# Fitting a minibinder to an acidic, aromatic patch on TsaE

How do you bind a surface that is both greasy and negatively charged? At this site on TsaE, a Bacillota protein involved in tRNA threonylcarbamoyladenosine biosynthesis, aromatic rings sit among glutamate and aspartate side chains. Covering the rings can be favorable, but pulling water away from the neighboring carboxylates carries a cost.

The target sequence: MNKLVIKNEQETKEFGLKLADRLRPGSLVALIGDLGTGKTALTKYIAQGLGIQEAITSPTFTIVQEYHQGRLPLYHFDVYRVSDPDELFEIGYEEYFFGQGVSVVEWADLILELLPEEAIVIRIAYGSQEGERIYDIEGLEAAE

The starting binder, 85 residues long: QDLENLSPEERERELEEILKLRRASEKFFRAPYAGEEESEEAEYFKRALRRYMEENGISPDENIKEVAREYQRELFHRQKRLLAQ

Predicted starting complex, target first:
Amino acid sequence: MNKLVIKNEQETKEFGLKLADRLRPGSLVALIGDLGTGKTALTKYIAQGLGIQEAITSPTFTIVQEYHQGRLPLYHFDVYRVSDPDELFEIGYEEYFFGQGVSVVEWADLILELLPEEAIVIRIAYGSQEGERIYDIEGLEAAE
Amino acid sequence: QDLENLSPEERERELEEILKLRRASEKFFRAPYAGEEESEEAEYFKRALRRYMEENGISPDENIKEVAREYQRELFHRQKRLLAQ
């Protein structure tokens, strides 16, 4: 029932900046959606809201990329190529997920069993109109 | 080790305990060193971690967070083995 209609790129940006203001040490944002739904675009705006001006690219090959320029460290994960959760244990994912920074995890549905209980889960689907997206958000209380 | 001979009821209790410990480990890893009191869940995890260390001959001088990472990995694999049965 917590669905939000995102009409265009500007609204993605506004959402990402607003979300970033609510993130605290140890926050995790799990992004779930098909290719092309805008997971990386949302990640870029979250990073911008944290004060990161570096270019954000999905670390599909390396699994995680760290950014330390903003008000909190950003740990950007792309788990698309992860076939065995042991790969995450090998890189010490706990130091990121339960550390003092913010984790943003693309393709998080591939590792649901490793997500923190308090994770913010955003499922992104195409909407009915061109450029439109539907965000189904869990773990984030509505602010008025 | 001893997971293979559990009754269905014992399996369910063990799975519930493993999940409880995995969630408690989140609180342990998140605990700040200054300004905040540790949660009951973090303390619960620490007691289980201490038992794990004693059972495996792990020195109390070891890096506690590194040992905790190893224990959490073991809990995950125990859970996977029980679910596969």
């Amino acid at each position: 029932m917590n669905k939000l209609v995102i009409k265009n790129e500007q609204e993605t940006k506004e959402f990402g900046l607003k979300l970033a203001d609510r993130l605290r040490p140890g926050s995790l944002v799990a992004l779930i959606g098909d290719l092309g739904t805008g997971k990386t675009a949302l990640t870029k705006y979250i990073a911008q809201g944290l004060g990161i001006q570096e270019a954000i690219t999905s670390p599909t090959f390396t699994i995680v990329q760290e950014y330390h320029q903003g008000r909190l460290p950003l740990y950007h994960f792309d788990v698309y190529r992860v076939s065995d959760p042991d790969e995450l244990f090998e890189i010490g994912y706990e130091e990121y997920f339960f550390g003092q920074g913010v984790s943003v995890v693309e393709w998080a549905d591939l590792i649901l069993e490793l997500l923190p209980e308090e994770a913010i889960v955003i499922r992104i689907a195409y909407g009915s109109q061109e450029g439109e997206r539907i965000y189904d958000i869990e773990g984030l209380e509505a602010a008025e | 080790q001893d997971l293979e001979n559990l009754s269905p009821e014992e399996r369910e209790r063990e799975l519930e305990e493993i999940l409880k410990l995995r969630r408690a480990s989140e609180k342990f890893f998140r605990a700040p060193y200054a300004g905040e009191e540790e949660s009951e869940e973090a303390e619960y995890f620490k007691r289980a971690l201490r038992r794990y260390m004693e059972e495996n001959g792990i020195s109390p001088d070891e890096n506690i967070k590194e040992v905790a990472r190893e224990y959490q990995r073991e809990l995950f694999h125990r859970q996977k083995r029980l679910l596969a049965q």

All structures and binding changes here are a computational model's predictions, not experimental observations. Each variant is built on the reference, the best design so far, and compared with it. The first reference is the starting binder, which the model cannot place reliably on the target.

## E26M + F29L + R69K + F76I

These substitutions span the binder's first and third helices, where the old residues have no known target partners. The variant ranks lower. Its placement is also uncertain, so no contact explains the drop.

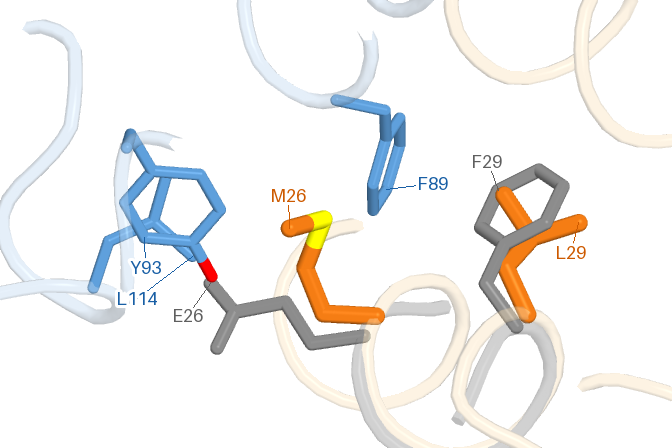
E26M + F29L near target Phe89, Tyr93 and Leu114, with the old binder overlaid on the new pose (old side chains gray, new ones orange, target residues blue). These views use one predicted model apiece and draw its polar contacts as dashes; the discussion ignores those that don't recur across predictions.

## R73M + K80H

Two positive residues on the binder's third helix, neither with established contacts, become largely neutral. Predicted affinity falls, with no dependable pose to interpret.

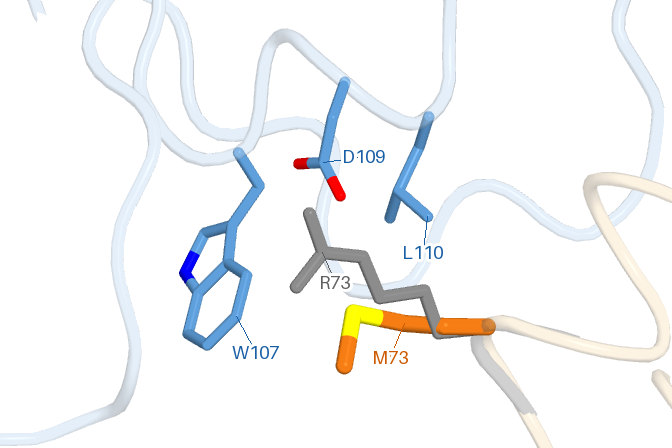
R73M overlaid near target Trp107, Asp109 and Leu110.

## R22Q + R23L + Q72V + K80I

The still unplaced binder gives up three positive charges and a glutamine, mostly for aliphatic side chains. This variant scores below the reference, and the added grease produces no clear binding mode.

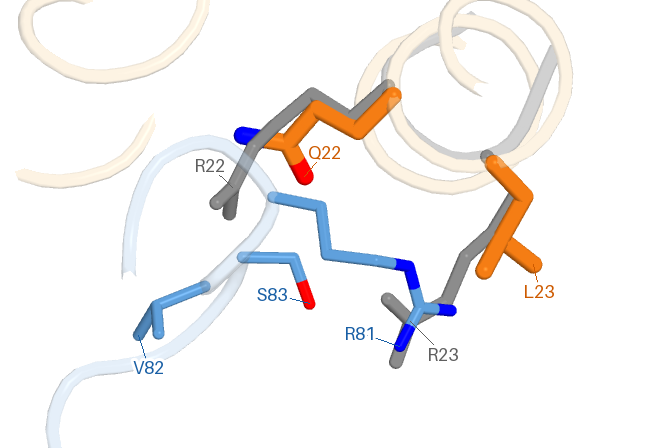
R22Q + R23L overlaid near target Arg81, Val82 and Ser83.

## R69H + H77K

Binder Arg69 and His77, whose partners are unknown, change together, moving a positive charge along the third helix. The predicted effect is negative. The binder's position stays unresolved.

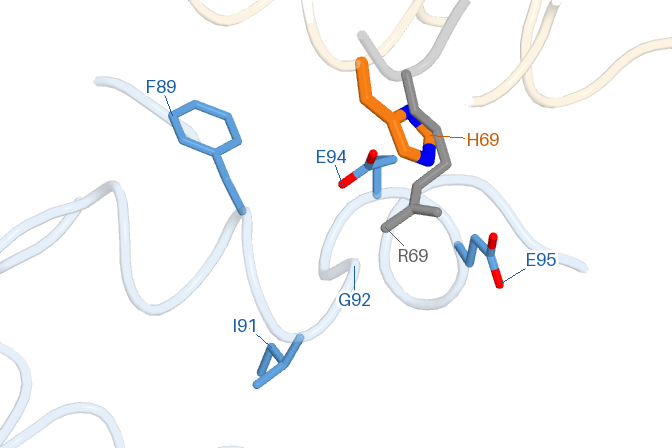
R69H with target Phe89, Glu94 and Glu95.

## Q72K + F76L

The third helix gains a charge at binder position 72 and loses a ring at 76, neither yet tied to a target residue. The design ranks worse and again lacks a trustworthy pose.

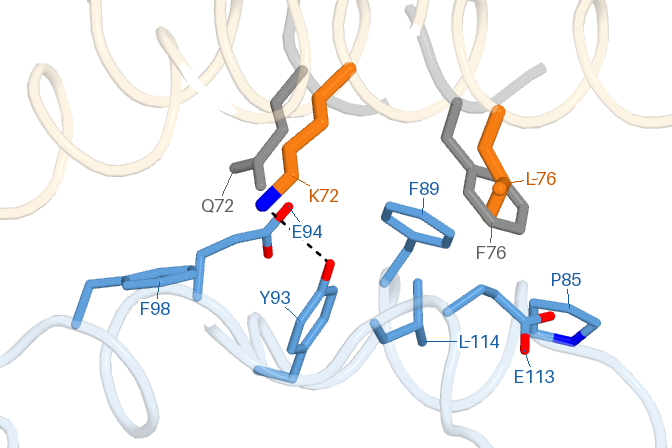
Q72K + F76L with target Phe89, Tyr93 and Leu114.

## R73F + K80Q

Binder Arg73 and Lys80, still without assigned contacts, now become an aromatic and an amide. Predicted affinity falls. Removing positive charge may be unhelpful against an acidic surface, but the pose is too uncertain to say.

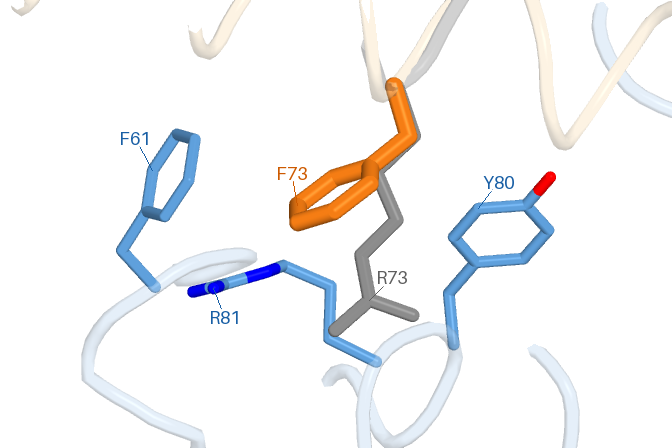
R73F overlaid near target Phe61, Tyr80 and Arg81.

## E26W + R30H + R73Q + F76M

With no starting contacts to go on, the binder's first helix gains two rings, while its third loses an arginine and a phenylalanine. The result ranks lower and remains unplaced, leaving the starting binder as the reference.

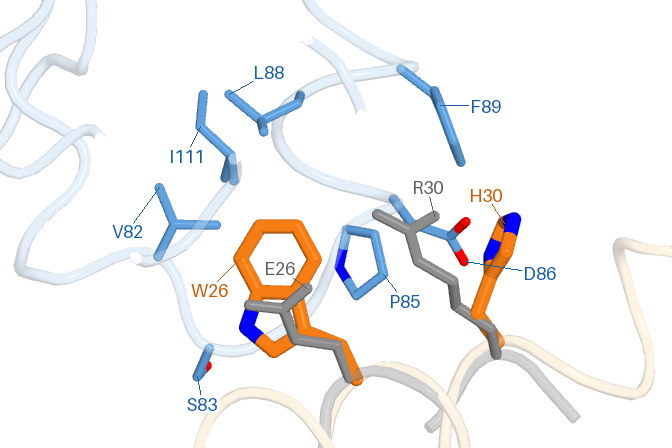
E26W + R30H overlaid near target Pro85, Asp86 and Phe89.

## F29Y + R51E

Binder Phe29 gains a hydroxyl, and Arg51 on the second helix reverses its charge. Neither has a known partner beforehand. Predicted affinity rises, and this variant becomes the reference.

The model now settles on a pose, with binder Tyr29 resting against target Glu94, Glu95 and Phe98. Tyrosine plausibly suits this boundary, offering a ring to the phenylalanine and a polar tip near the acids. Binder Glu51 makes no persistent contact, although an indirect contribution cannot be excluded.

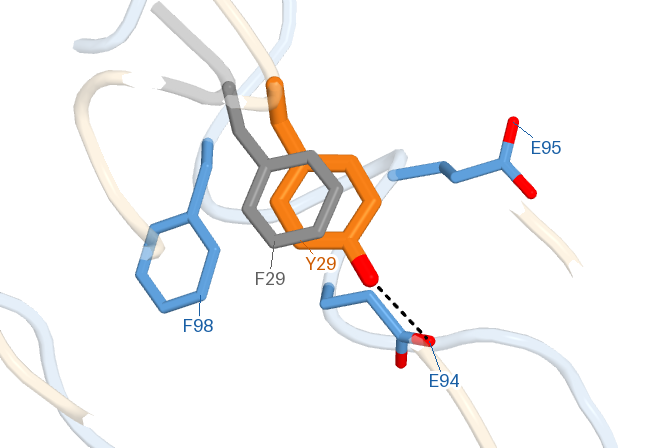
F29Y with target Glu94, Glu95 and Phe98.

## R23H + E26K + R30L + F76L

Binder Arg23, Glu26 and Arg30 hydrogen-bond to the target backbone at Leu115, Glu117 and Pro25, respectively. Binder Phe76 lies against target Pro85, Phe89, Glu113 and Leu114.

The variant ranks far lower and loses its defined pose. Disturbing backbone hydrogen bonds on one helix while shrinking a hydrophobic contact on the other probably removes too much support.

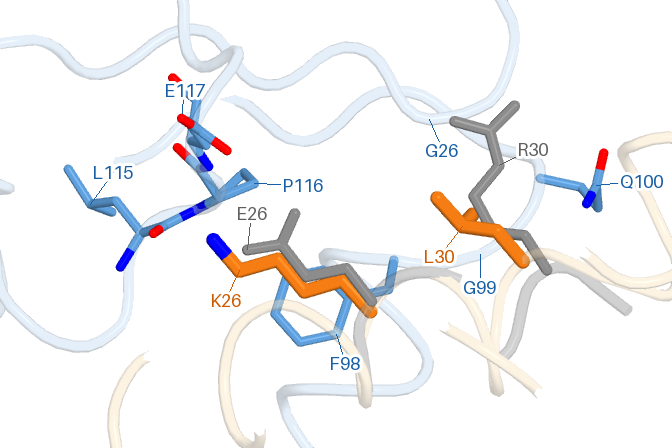
E26K + R30L overlaid on the reference pose, near target Phe98, Pro116 and Glu117.

## R23V + Y29L + K65Q + F76H

Binder Tyr29 and Phe76 cover target Phe98 and Phe89, respectively. Binder Arg23 bonds to the backbone of target Leu115, while Lys65 only grazes target Glu95.

Predicted affinity falls sharply, and no reliable placement survives. Leucine lacks tyrosine's ring and histidine is more polar than phenylalanine, so both aromatic contacts may suffer.

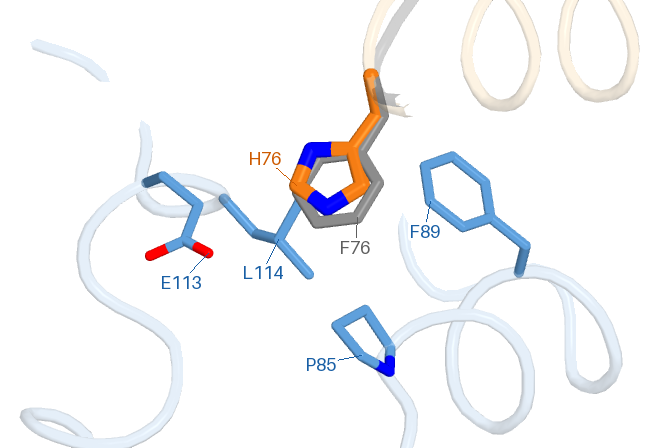
F76H overlaid on the reference pose, among target Pro85, Phe89, Glu113 and Leu114.

## R22M + E26H + A34G + V67A

Binder Arg22 hydrogen-bonds to the backbone of target Glu113. Binder Glu26 touches target Phe98 and Pro116 and bonds to the backbone of Glu117, while binder Ala34 and Val67 have no lasting contacts. The variant scores above the reference and replaces it.

Binder Met22 now leans on target Glu113, and His26 sits against target Phe98 and Leu114. Binder Arg30 gains hydrogen bonds to the backbone of target Gly26 and Phe98, while Arg23 loses its contacts. Swapping an acid for a compact ring seems sensible beside a hydrophobic patch ringed by glutamates, but the four substitutions share the credit.

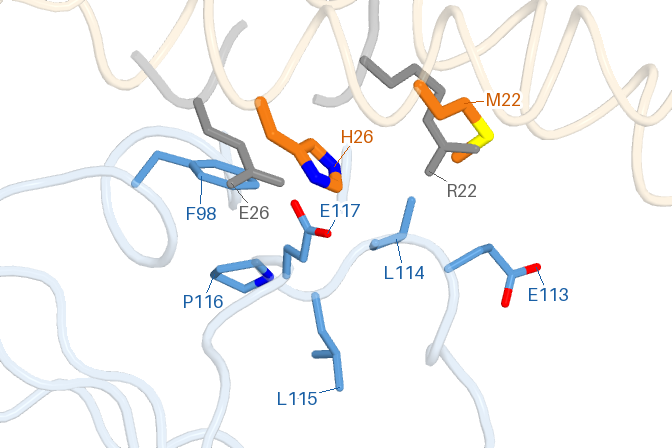
R22M + E26H with target Phe98, Glu113 and Leu114.

## R30K + Y33Q + R69I + F76M

Binder Arg30 bonds to the backbone of target Gly26, Phe98 and Gly99 and pairs with Glu118. Binder Tyr33 covers target Gly99 and Gln100, Arg69 forms a salt bridge with target Glu94, and Phe76 contacts target Phe89.

The predicted effect is strongly negative, with the pose no longer defined. Lysine keeps the charge but probably cannot reproduce arginine's spread of hydrogen bonds. The missing rings and salt bridge could matter as much.

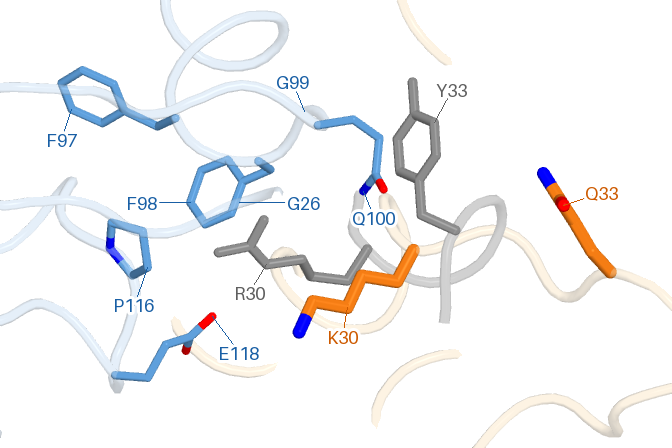
R30K + Y33Q overlaid on the reference pose, near target Gly26, Phe98, Gly99 and Glu118.

## K27M + R73P

Binder Lys27 just brushes target Glu117, whereas Arg73 lies along target Phe89 and forms a salt bridge with Asp86. This pair ranks much worse, leaving the binder's placement uncertain. Proline is the likelier cause, since it removes the salt bridge and tends to disrupt a helix.

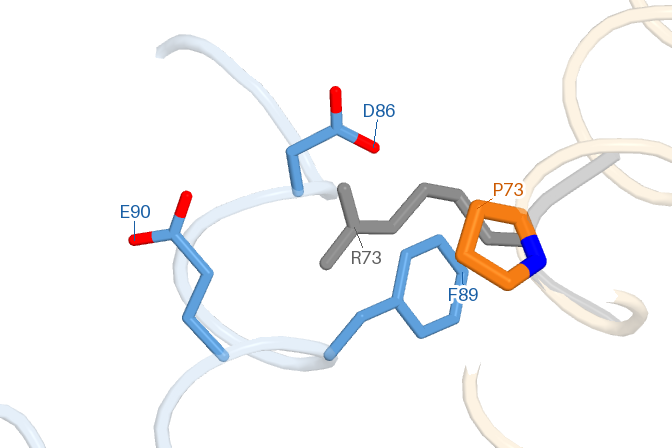
R73P with target Asp86, Phe89 and Glu90.

## Y29T + Q72K + R73H + Q79Y

Binder Tyr29 touches target Glu94 and Phe98. Binder Gln72 and Arg73 flank target Phe89, bonding to its neighbors Tyr93 and Asp86, respectively, while binder Gln79 skims target Glu113.

The variant scores far below the reference and has no settled pose. An added lysine apparently cannot make up for a lost ring and altered polar partners.

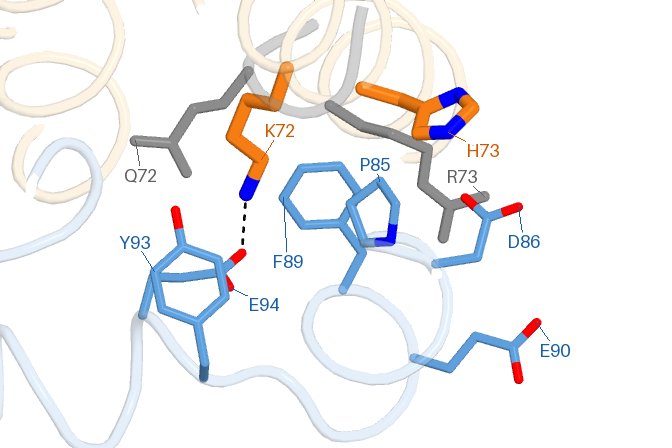
Q72K + R73H with target Asp86, Phe89 and Tyr93.

## K27R + Y29Q + R30A + F76E

Binder Lys27 has only a glancing contact with target Glu117. Binder Tyr29 and Arg30 both meet target Phe98, and Phe76 rests on target Pro85, Phe89 and Leu114.

Predicted affinity falls steeply, and the model cannot place the binder. Alanine has no side-chain hydrogen bonds to offer, and glutamate at binder position 76 would bring a charge against hydrophobic residues and close to target Glu113.

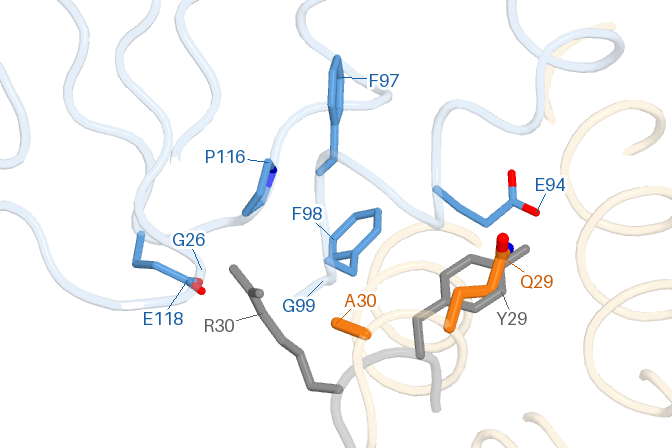
Y29Q + R30A overlaid on the reference pose, near target Glu94, Phe98 and Glu118.

## H26W + Y33Q + R69F + F76Y

Binder His26 fits against target Phe98 and Leu114, and Tyr33 against target Gly99 and Gln100. Binder Arg69 and Phe76 share target Phe89, with the arginine also pairing with Glu94.

The design ranks far worse, without a credible pose. Tryptophan and tyrosine may crowd spaces that suit smaller rings, and phenylalanine cannot replace a salt bridge.

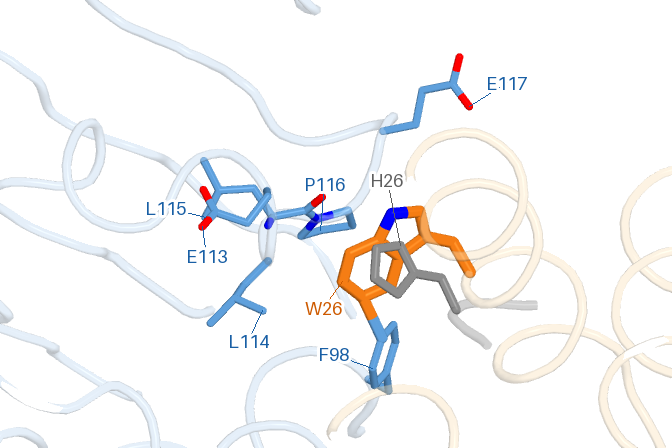
H26W with target Phe98, Leu114 and Pro116.

## P32I + L83E

Neither binder Pro32, in the first helix, nor Leu83, near the end of the third, keeps steady contact with the target. Predicted affinity rises sharply, making this the reference.

The new side chains' contacts do not explain the gain: binder Ile32 has no regular partner, and Glu83 approaches the like-charged target Glu113. Elsewhere, binder His26 and Arg30 gain hydrogen bonds to the backbone of target Glu113 and Phe97, respectively, and Tyr33 shifts onto target Glu94. Removing proline may let the first helix seat better, though neither substitution is tested alone.

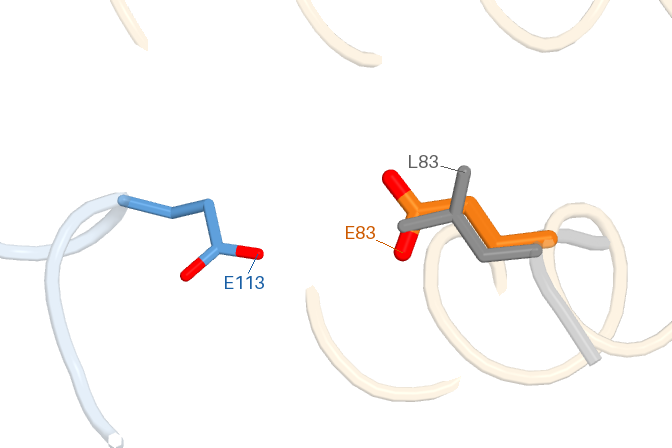
L83E beside target Glu113.

## H26R + Y29H + Y33R + R73I

Binder His26 and Tyr29 meet at target Phe98, Tyr33 lies on target Glu94 and Glu95, and Arg73 pairs with target Asp86. The predicted effect is heavily negative, and the pose becomes unreliable. Even beside acids, new arginines seem unable to offset the loss of fitted rings and an existing salt bridge.

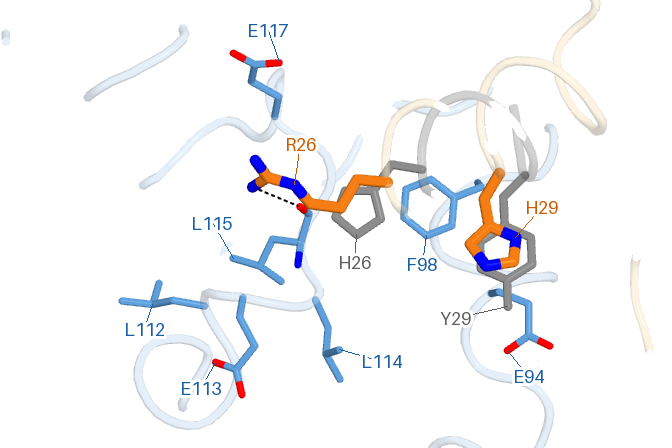
H26R + Y29H with target Glu94, Phe98 and Leu114.

## What the predictions favor against TsaE

The best design carries R22M + E26H + F29Y + P32I + A34G + R51E + V67A + L83E. It ranks far higher than the start and has a confidently predicted interface.

Its sequence: QDLENLSPEERERELEEILKLMRASHKFYRAIYGGEEESEEAEYFKRALREYMEENGISPDENIKEAAREYQRELFHRQKRLEAQ

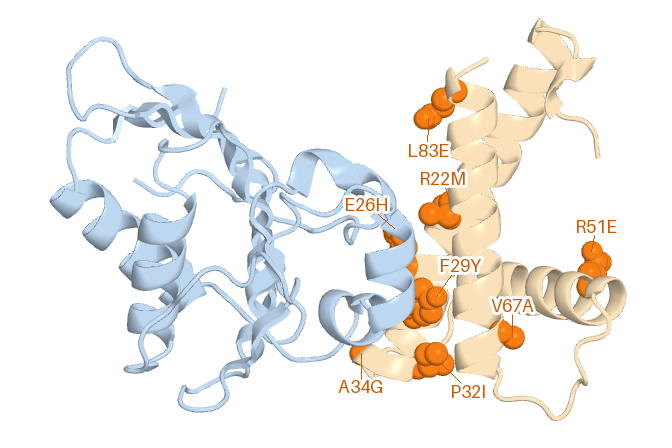
The final complex, with the target pale blue, the binder pale orange and the substituted side chains as orange spheres.

The predictions favor covering target Phe98 and Phe89 with one helix each, while meeting the surrounding acids with polar side chains. Because substitutions come in groups, the preferences at individual positions are inferences.

On the binder's first helix, target Phe98 is best served by a compact histidine at 26 and a tyrosine at 29. Binder Arg30 bonds to the target backbone at Gly26 and Phe97 through Gly99, and pairs with Glu118. Binder Lys27 pairs with target Glu117, Tyr33 covers target Glu94 and Glu95, and Gly34 makes a backbone hydrogen bond with target Phe98.

On the third helix, the model favors phenylalanine at 76, against target Pro85, Phe89 and Leu114. Binder Arg69 and Arg73 lie along target Phe89 while reaching Glu94 and Glu95, and Asp86, respectively. Hydrogen bonds and a salt bridge complete the rim: binder Gln72 meets target Tyr93, His77 meets target Asp86, and Gln79 and Lys80 meet target Glu113.

The predictions argue against proline in either contact helix, against replacing the rings at binder positions 26, 29, 33 and 76, and against giving up the arginines at 30, 69 and 73. Extra positive charge or extra grease is not enough: the favored side chains match the particular ring, acid or backbone they face.